An aspartate on a helix of the bacterial ribosomal protein S18 acetylase RimI is the focus of this site, surrounded by polar side chains from a 124-residue nanobody. Nothing here has been assayed: all structures and all effects on binding are a model's predictions.

Target: MGFTVRIAVAGDYEAVAKIMYQVQKLHVDWRPDIYQDNPYFFDEDYYSFLLDKGSMYVAETEGKVVGVLGIDRRHIENPAQVTRDVIFIDSMAVDAEYRGKGIGHLFFDKVKAIKEEEGLDGIELQVNARNAAAREMYRKCGFTEKSINMELL

Starting nanobody: QVQLVESGGGLVQAGDSLTLSCAASGRTSNTLYLGWFRQHPGKEREFVASISVSRGTTYYADSVKGRFTISRDDVKNMVYLQMNSLKPEDTAVYYCAALTYTPRIFGRQPTYYWGQGTQVTVSS

Co-folded model of the target and the binder:
């Protein structure tokens, strides 16, 4: 089974929204005090907005969309910090039926290619503290901790 | 930074029509919706109409549905509010608004930008 990563298009909305809702349910399970179960949280107006920004990619196999990669290009420039440009991985999600088939690595390869092509300074992400599987995968991909957000409830 | 400049307000009689215009400039690339709010004397601003930039989907408050029409010209970065069958209760300062977001799937952070407002007065 072969997978292709490509830029998302308008026709991908239903498949993308399905996958993003699977991720939303995981967040609700981990932190119901933060995330709510809303199957319409990712509406088509917002999807179209993200498409216009060139910030969405999909993984597909045999014409079926089975993964979503959302990125955000960030320019950091302020008096306290070194000026830099980074890619932030907003979401890296795979349809539940297609997990464990290397799609995540394929998405990471895509992000690395963009970083190199655009001469960017780094790749950043934020991962839920309770998502042990993703944290281990990112560590194996060479990520290190940049900062830790802590809370007192 | 989005900058918004309204025009087209004035004094009209009940039943008349009026078109408001809004010129949007500056950093408009993160704008999801452009729209109109209005503020009656002593009241909070209330939603009137909006249009999504990417799809052109329109939304209206119940009080204006069927009477007001929002549209935009992408090339000129203009937003219009056609107000038909005006009533005295439509009297308000009308504000053009832009709702912007950081383009992320999760952790959306909305920011509103406002114009200076234009007065619409509808006499009975």
């Amino acid at each position: 089974m072969g997978f292709t990563v490509r830029i998302a298009v308008a026709g991908d909305y239903e498949a993308v929204a399905k996958i993003m809702y699977q991720v939303q349910k995981l967040h609700v399970d981990w932190r119901p005090d933060i995330y709510q179960d809303n199957p319409y949280f990712f509406d088509e107006d917002y999807y179209s907005f993200l498409l216009d920004k060139g910030s969405m990619y999909v993984a597909e196999t045999e014409g079926k969309v089975v993964g979503v990669l959302g990125i955000d290009r960030r320019h950091i420039e302020n008096p306290a910090q070194v000026t830099r440009d980074v890619i932030f991985i907003d979401s890296m999600a795979v349809d539940a039926e297609y997990r464990g088939k290397g799609i995540g690595h394929l998405f990471f390869d895509k992000v690395k290619a963009i970083k190199e092509e655009e001469g960017l300074d780094g790749i950043e992400l934020q991962v839920n503290a309770r998502n042990a599987a993703a944290r281990e995968m990112y560590r194996k991909c060479g990520f290190t901790e940049k900062s830790i957000n802590m809370e007192l409830l | 930074q989005v900058q918004l400049v309204e025009s087209g307000g004035g004094l009209v009689q009940a039943g008349d029509s009026l078109t408001l215009s809004c010129a949007a400039s500056g950093r408009t690339s993160n704008t999801l919706y452009l729209g109109w709010f209005r503020q009656h004397p002593g009241k909070e601003r209330e939603f009137v109409a909006s249009i999504s930039v990417s799809r052109g989907t329109t939304y209206y408050a119940d009080s204006v549905k069927g009477r007001f029409t929002i549209s935009r010209d992408d090339v000129k970065n203009m937003v219009y509010l056609q107000m038909n069958s005006l009533k005295p209760e439509d009297t308000a300062v009308y504000y053009c608004a832009a709702l912007t977001y950081t383009p992320r799937i999760f952790g959306r952070q909305p920011t509103y930008y406002w114009g200076q407002g234009t007065q619409v007065t509808v006499s009975s």

Numbering is sequential along each chain and follows no antibody scheme. The aspartate, target Asp45, accepts hydrogen bonds from binder Tyr33, Ser52, Thr57 and Tyr59 and forms a salt bridge with binder Arg55. In CDR3, Ile105 and Phe106 rest on a hydrophobic patch that includes target Met20, Phe41 and Phe42. Each trial mutates the best nanobody so far, called the incumbent, and is compared with it.

Trial 1 introduces Ser54Asp and Arg55Lys, which are predicted to weaken the interaction greatly. In CDR2, Ser54 hydrogen-bonds to target Asp52, and Arg55 pairs with target Glu44 and Asp45. The variant cannot be placed reliably, but a new carboxylate would plausibly be repelled by this acidic helix.

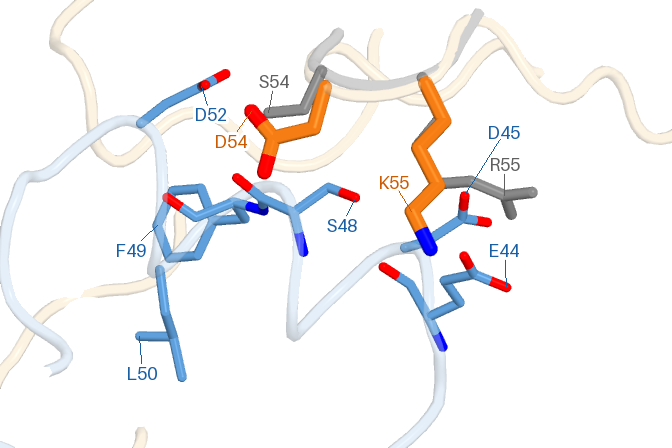
Ser54Asp and Arg55Lys overlaid on the earlier pose, with old side chains gray, new ones orange, and target residues, including Glu44, Asp45 and Asp52, blue. Dashes in these pictures mark polar contacts in a single prediction; the text follows the consensus of the predictions, so the two can differ.

In trial 2, according to the model, Thr57Pro and Pro103Glu likely diminish binding sharply. Proline lacks the hydroxyl that binder Thr57 offers target Asp45, while glutamate puts a charge where CDR3 rests against target Phe49 and Lys53. No dependable pose emerges to show the new contacts.

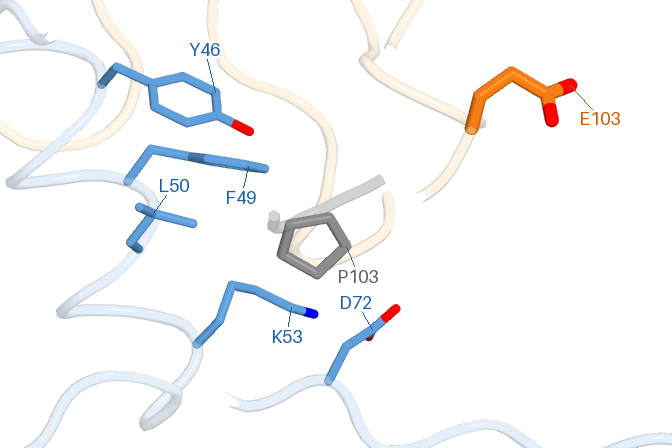
Pro103Glu overlaid on the earlier pose, near target Phe49, Lys53 and Asp72.

Carrying Asn30Trp and Ser52Tyr in trial 3, the binder forms a far weaker predicted interaction than the incumbent. The small original residues hydrogen-bond to target Lys53 and Asp45, respectively. Bulky rings may not fit these polar contacts, although the variant's placement is uncertain.

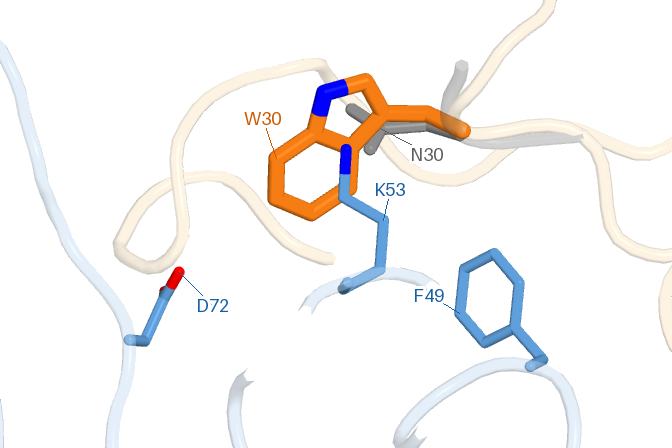
Asn30Trp overlaid on the earlier pose, near target Phe49, Lys53 and Asp72.

Taken together in trial 4, Pro103Ile and Arg108Met appear to disfavor modelled binding strongly. Binder Arg108 lies against target Tyr46 and hydrogen-bonds to the backbone of target Phe41, a bond the methionine side chain cannot make. Isoleucine may also disturb the loop, but the new geometry is unresolved.

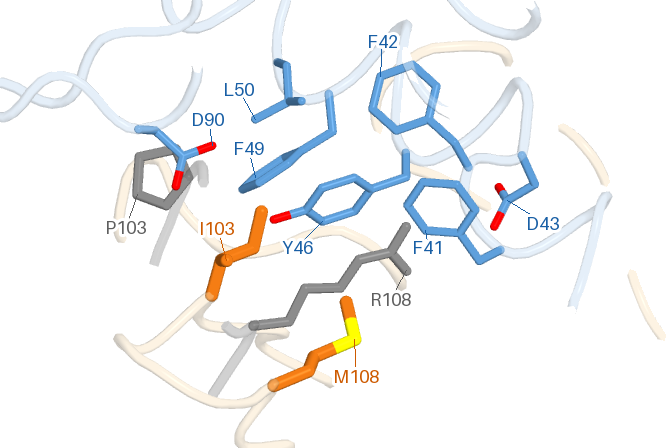
Pro103Ile and Arg108Met overlaid on the earlier pose, near target Phe41, Tyr46 and Phe49.

With Thr31Asn and Tyr101Phe in trial 5, the computed complex seems much more loosely bound. Binder Thr31 only grazes target Phe49, whereas binder Tyr101 sits against target Tyr46 and Phe49. The variant has no convincing pose, and the original contacts do not explain so large a loss.

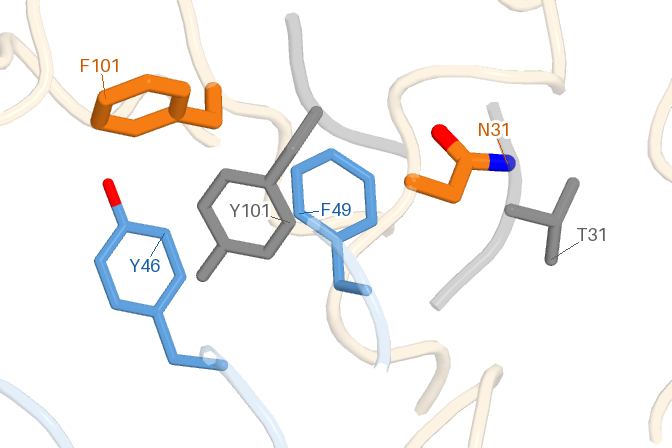
Thr31Asn and Tyr101Phe beside target Tyr46 and Phe49.

Once Ser52Thr and Phe106Tyr are introduced in trial 6, the nanobody is expected to become a far weaker binder. Threonine adds a methyl group beside target Asp45, and tyrosine adds a hydroxyl to a ring lying against target Met20, Val23 and Phe41. Crowding or burial of a polar group could be responsible, though no trustworthy pose is available.

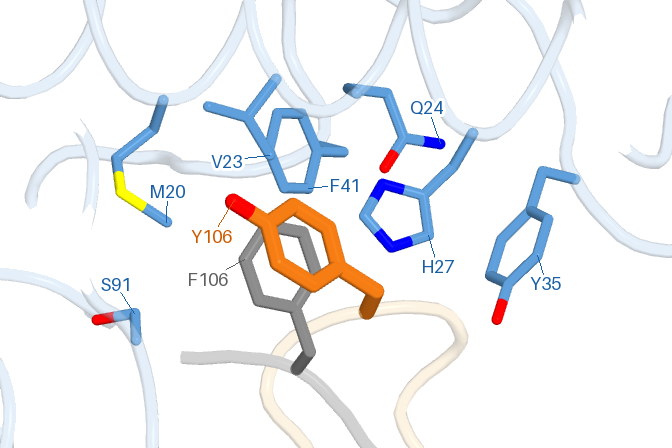
Phe106Tyr among target Met20, Val23, Phe41 and Ser91.

In trial 7, the predicted effect of Thr102Val and Pro103Arg is a weaker interaction. Neither new residue keeps a stable contact, so a backbone hydrogen bond to target Tyr46 and packing against target Phe49 and Lys53 disappear. Binder Ser54 gains a bond to the target backbone, but binder Arg104 and Ile105 lose target Tyr46 and Met56, suggesting that CDR3 shifts.

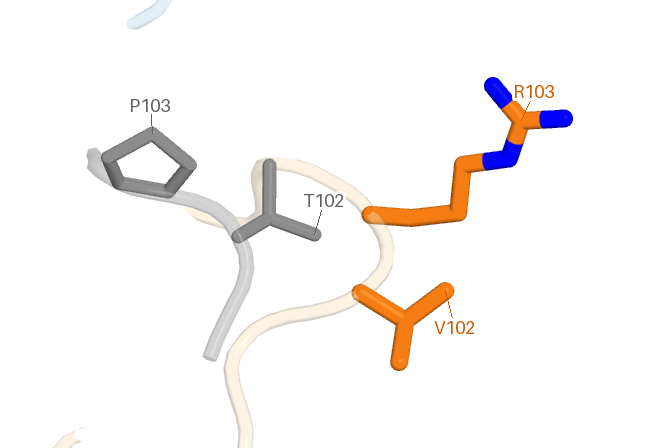
Thr102Val and Pro103Arg, with the old binder superposed on the new pose.

In trial 8, the model indicates that Arg104Pro and Pro110Glu likely enhance binding. Binder Arg104 contacts target Tyr46 and Asp90 but lies near target Arg74, so proline, which only brushes that aspartate, may relieve charge repulsion. Binder Ile105 gains packing against target Tyr46 and Leu50, while binder Thr102 and Pro103 lose their earlier contacts. Position 110 has no lasting contact before or after, although its contribution cannot be excluded. Both mutations are carried forward.

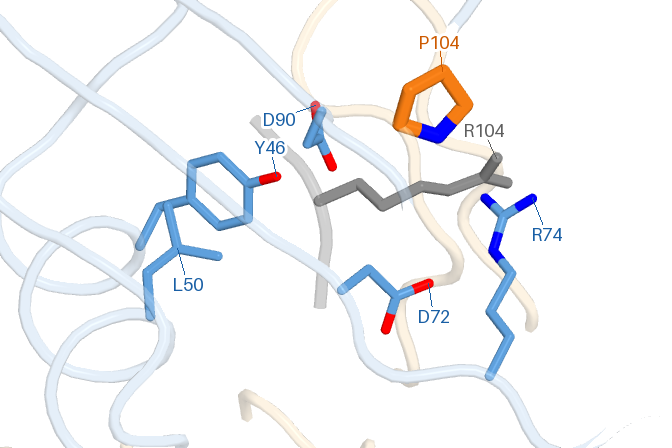
Arg104Pro near target Tyr46, Arg74 and Asp90.

Carrying Ser29Glu and Tyr33Thr in trial 9, the binder makes a weaker modelled interaction than the new incumbent. Position 29 of CDR1 stays peripheral, but Thr33 loses the tyrosine's hydrogen bond and packing with target Asp45, probably because it is too short. Binder Leu32 also leaves that aspartate, while binder Phe106 gains contact with target Ser91.

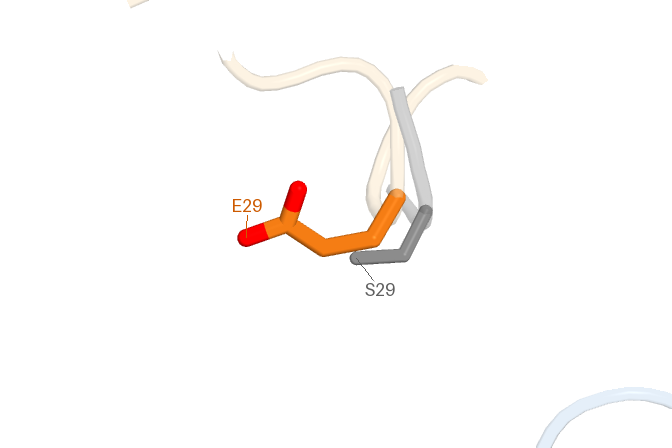
Ser29Glu, with no target residue near enough to be drawn.

As a pair in trial 10, Ser54Gly and Tyr101Phe appear to disfavor predicted binding. Glycine gives up the serine's hydrogen bonds to target Asp52 and to the backbone of target Ser48 and Phe49. Binder Phe101 retains target Tyr46 but loses target Phe49, so either mutation could contribute.

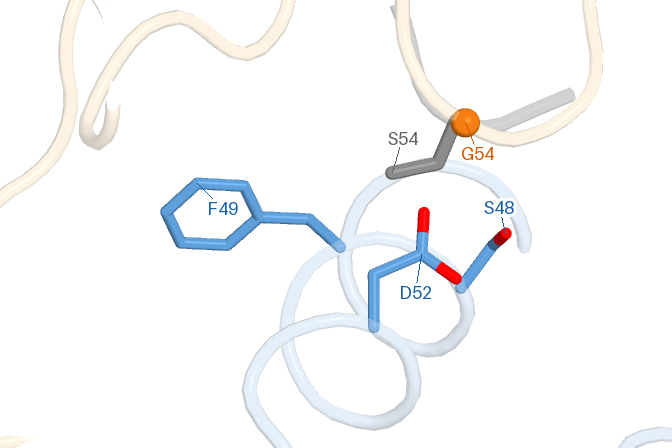
Ser54Gly beside target Ser48, Phe49 and Asp52.

With Leu32Phe and Arg108Ile in trial 11, the modelled complex seems far looser. Binder Leu32 nestles among target Asp45, Tyr46 and Phe49, where a ring may be too large, and isoleucine cannot reproduce the arginine's bond to the target Phe41 backbone. The new contacts cannot be assigned with confidence.

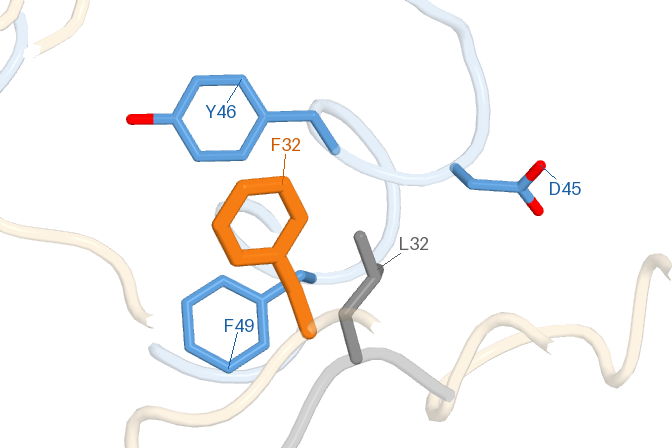
Leu32Phe beside target Asp45, Tyr46 and Phe49.

Once trial 12 introduces Thr31Lys and Phe106Ser, the nanobody becomes a much weaker binder in the prediction. Binder Thr31 is marginal to the interface, whereas binder Phe106 spans target Met20, Val23, Gln24, His27 and Phe41. Serine would presumably leave that surface uncovered, though the variant finds no reliable pose.

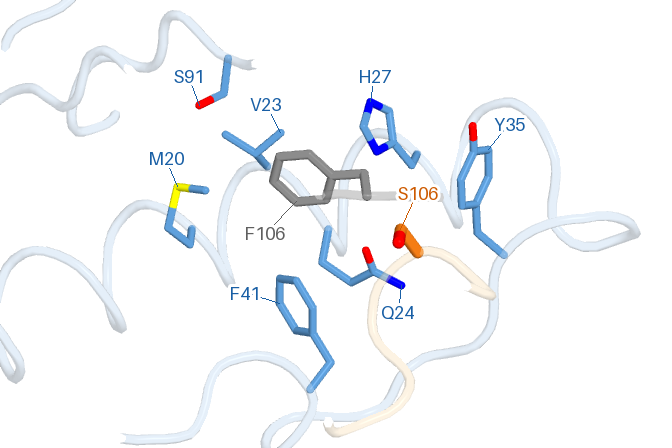
Phe106Ser overlaid on the earlier pose, among target Met20, Val23, His27 and Phe41.

In trial 13, Ser54Asn and Pro103Thr weaken the computed interaction severely. Binder Asn54 keeps the bond to target Asp52 but loses those to the helix backbone. Binder Pro103 now rests on target Asp72, and its replacement hydrogen-bonds to target Asp72 and Arg74. Given these gains, the contacts do not readily explain the size of the loss.

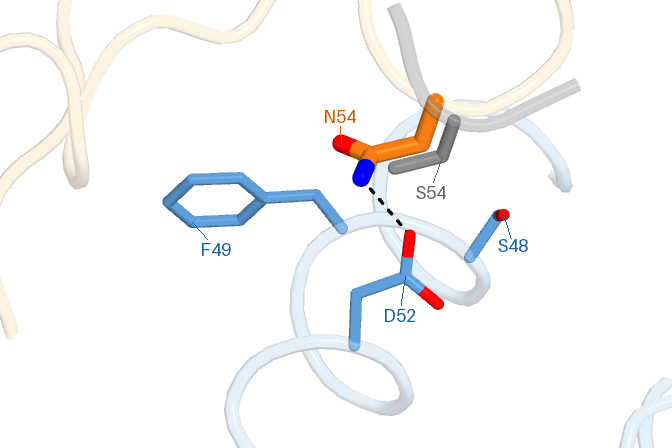
Ser54Asn beside target Ser48, Phe49 and Asp52.

In trial 14, by the model's account, Tyr59Asn and Ile105Val likely diminish binding greatly. Binder Asn59 no longer reaches target Asp45, and binder Val105 keeps most of the isoleucine's contacts but loses target Leu50. Binder Leu32 also loses target Asp45, while binder Ser54 gains packing against target Phe49. Side-chain length may matter at either mutated position.

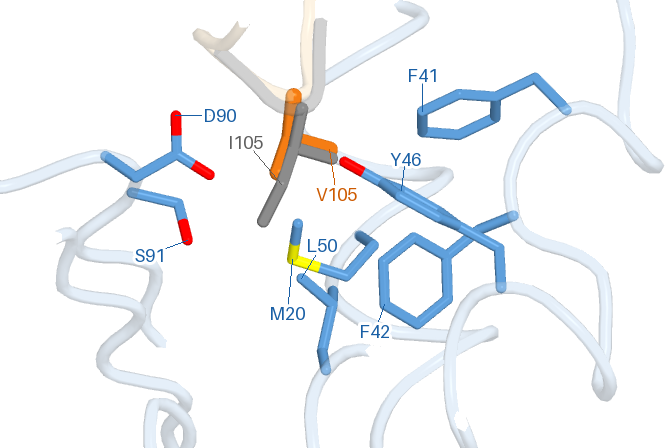
Ile105Val among target Met20, Phe42, Tyr46, Leu50 and Asp90.

Carrying Leu32Ile and Ser54Tyr in trial 15, the binder forms a stronger predicted interaction than the incumbent. Of the leucine's partners, binder Ile32 retains only target Phe49. Binder Tyr54 trades hydrogen bonds for packing across target Ser48, Phe49 and Asp52, and binder Ser29 gains a bond to target Lys53. These changes do not reveal which mutation helps, and both are carried forward.

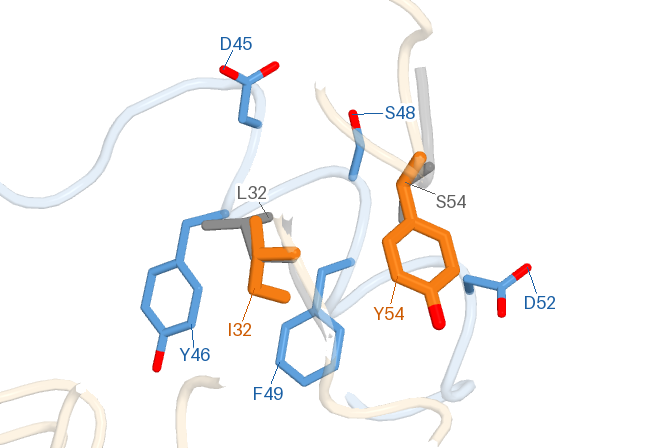
Leu32Ile and Ser54Tyr near target Asp45, Ser48, Phe49 and Asp52.

Taken together in trial 16, Tyr54Ser and Thr100Ser appear roughly neutral for modelled binding. The restored serine bonds to target Asp52 and the target Phe49 backbone, while position 100 makes no persistent contact. Binder Ser29 loses its bond to target Lys53, and binder Arg55 its packing against target Asp45. Serine and tyrosine thus seem comparable at position 54, and the incumbent stays.

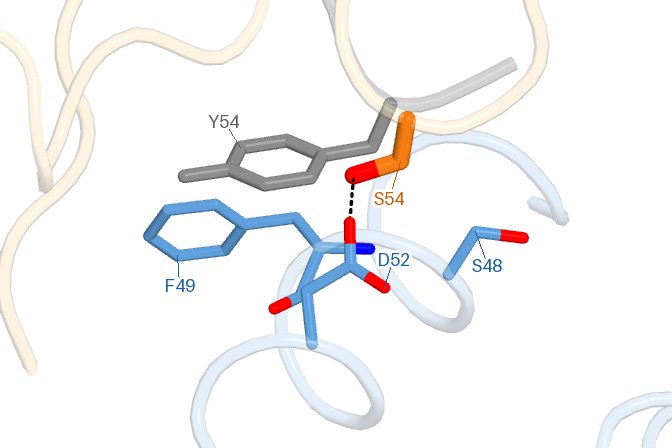
Tyr54Ser beside target Ser48, Phe49 and Asp52.

With Tyr54Ser and Pro103Gly in trial 17, the predicted complex seems more tightly bound. Binder Ser54 recovers the same bonds, and binder Ser29 again loses its own. Binder Gly103 leaves target Asp72 and just skims target Asp90, while binder Ile32 and Tyr101 gain packing against target Tyr46 and Phe49, respectively. Because the previous pairing of Tyr54Ser is about neutral, glycine is the likelier cause, perhaps by letting CDR3 settle. Both mutations are kept.

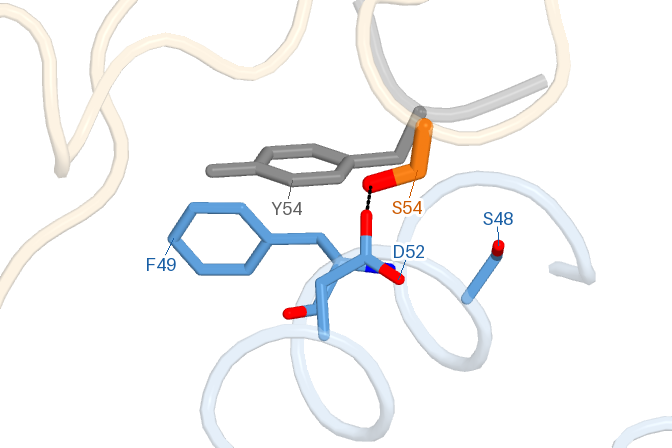
Tyr54Ser with target Ser48, Phe49 and Asp52.

The best design overall is that of trial 17, which differs from the start by Leu32Ile, Pro103Gly, Arg104Pro and Pro110Glu. Its interface is modelled with confidence, and it is predicted to bind far better than the starting nanobody.

Final nanobody: QVQLVESGGGLVQAGDSLTLSCAASGRTSNTIYLGWFRQHPGKEREFVASISVSRGTTYYADSVKGRFTISRDDVKNMVYLQMNSLKPEDTAVYYCAALTYTGPIFGRQETYYWGQGTQVTVSS

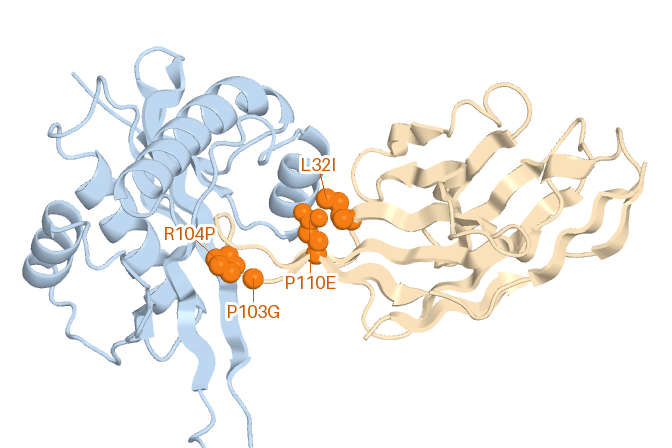
The final complex, with the target pale blue, the binder pale orange, and side chains that differ from the start as orange spheres.

The predictions favor a binder that meets RimI's acidic helix with hydrogen-bond donors and positive charge. Binder Tyr33, Ser52 and Tyr59 surround target Asp45, binder Arg55 pairs with target Glu44 and Asp45, and serine or tyrosine at position 54 lies beside target Asp52. The hydrophobic surface calls for aliphatic side chains at binder positions 32 and 105 and aromatic ones at 101 and 106, flanked by binder Asn30 and Arg108, which bond to target Lys53 and the target Phe41 backbone. Within CDR3, the predictions prefer Gly103 followed by Pro104, with no positive charge next to target Arg74. Although the evidence comes from paired mutations, they argue against an acidic residue at binder position 54, added bulk at 52 or 103, a ring at 32, shorter side chains at 33, 59, 105 or 106, and nonpolar replacements for Arg108.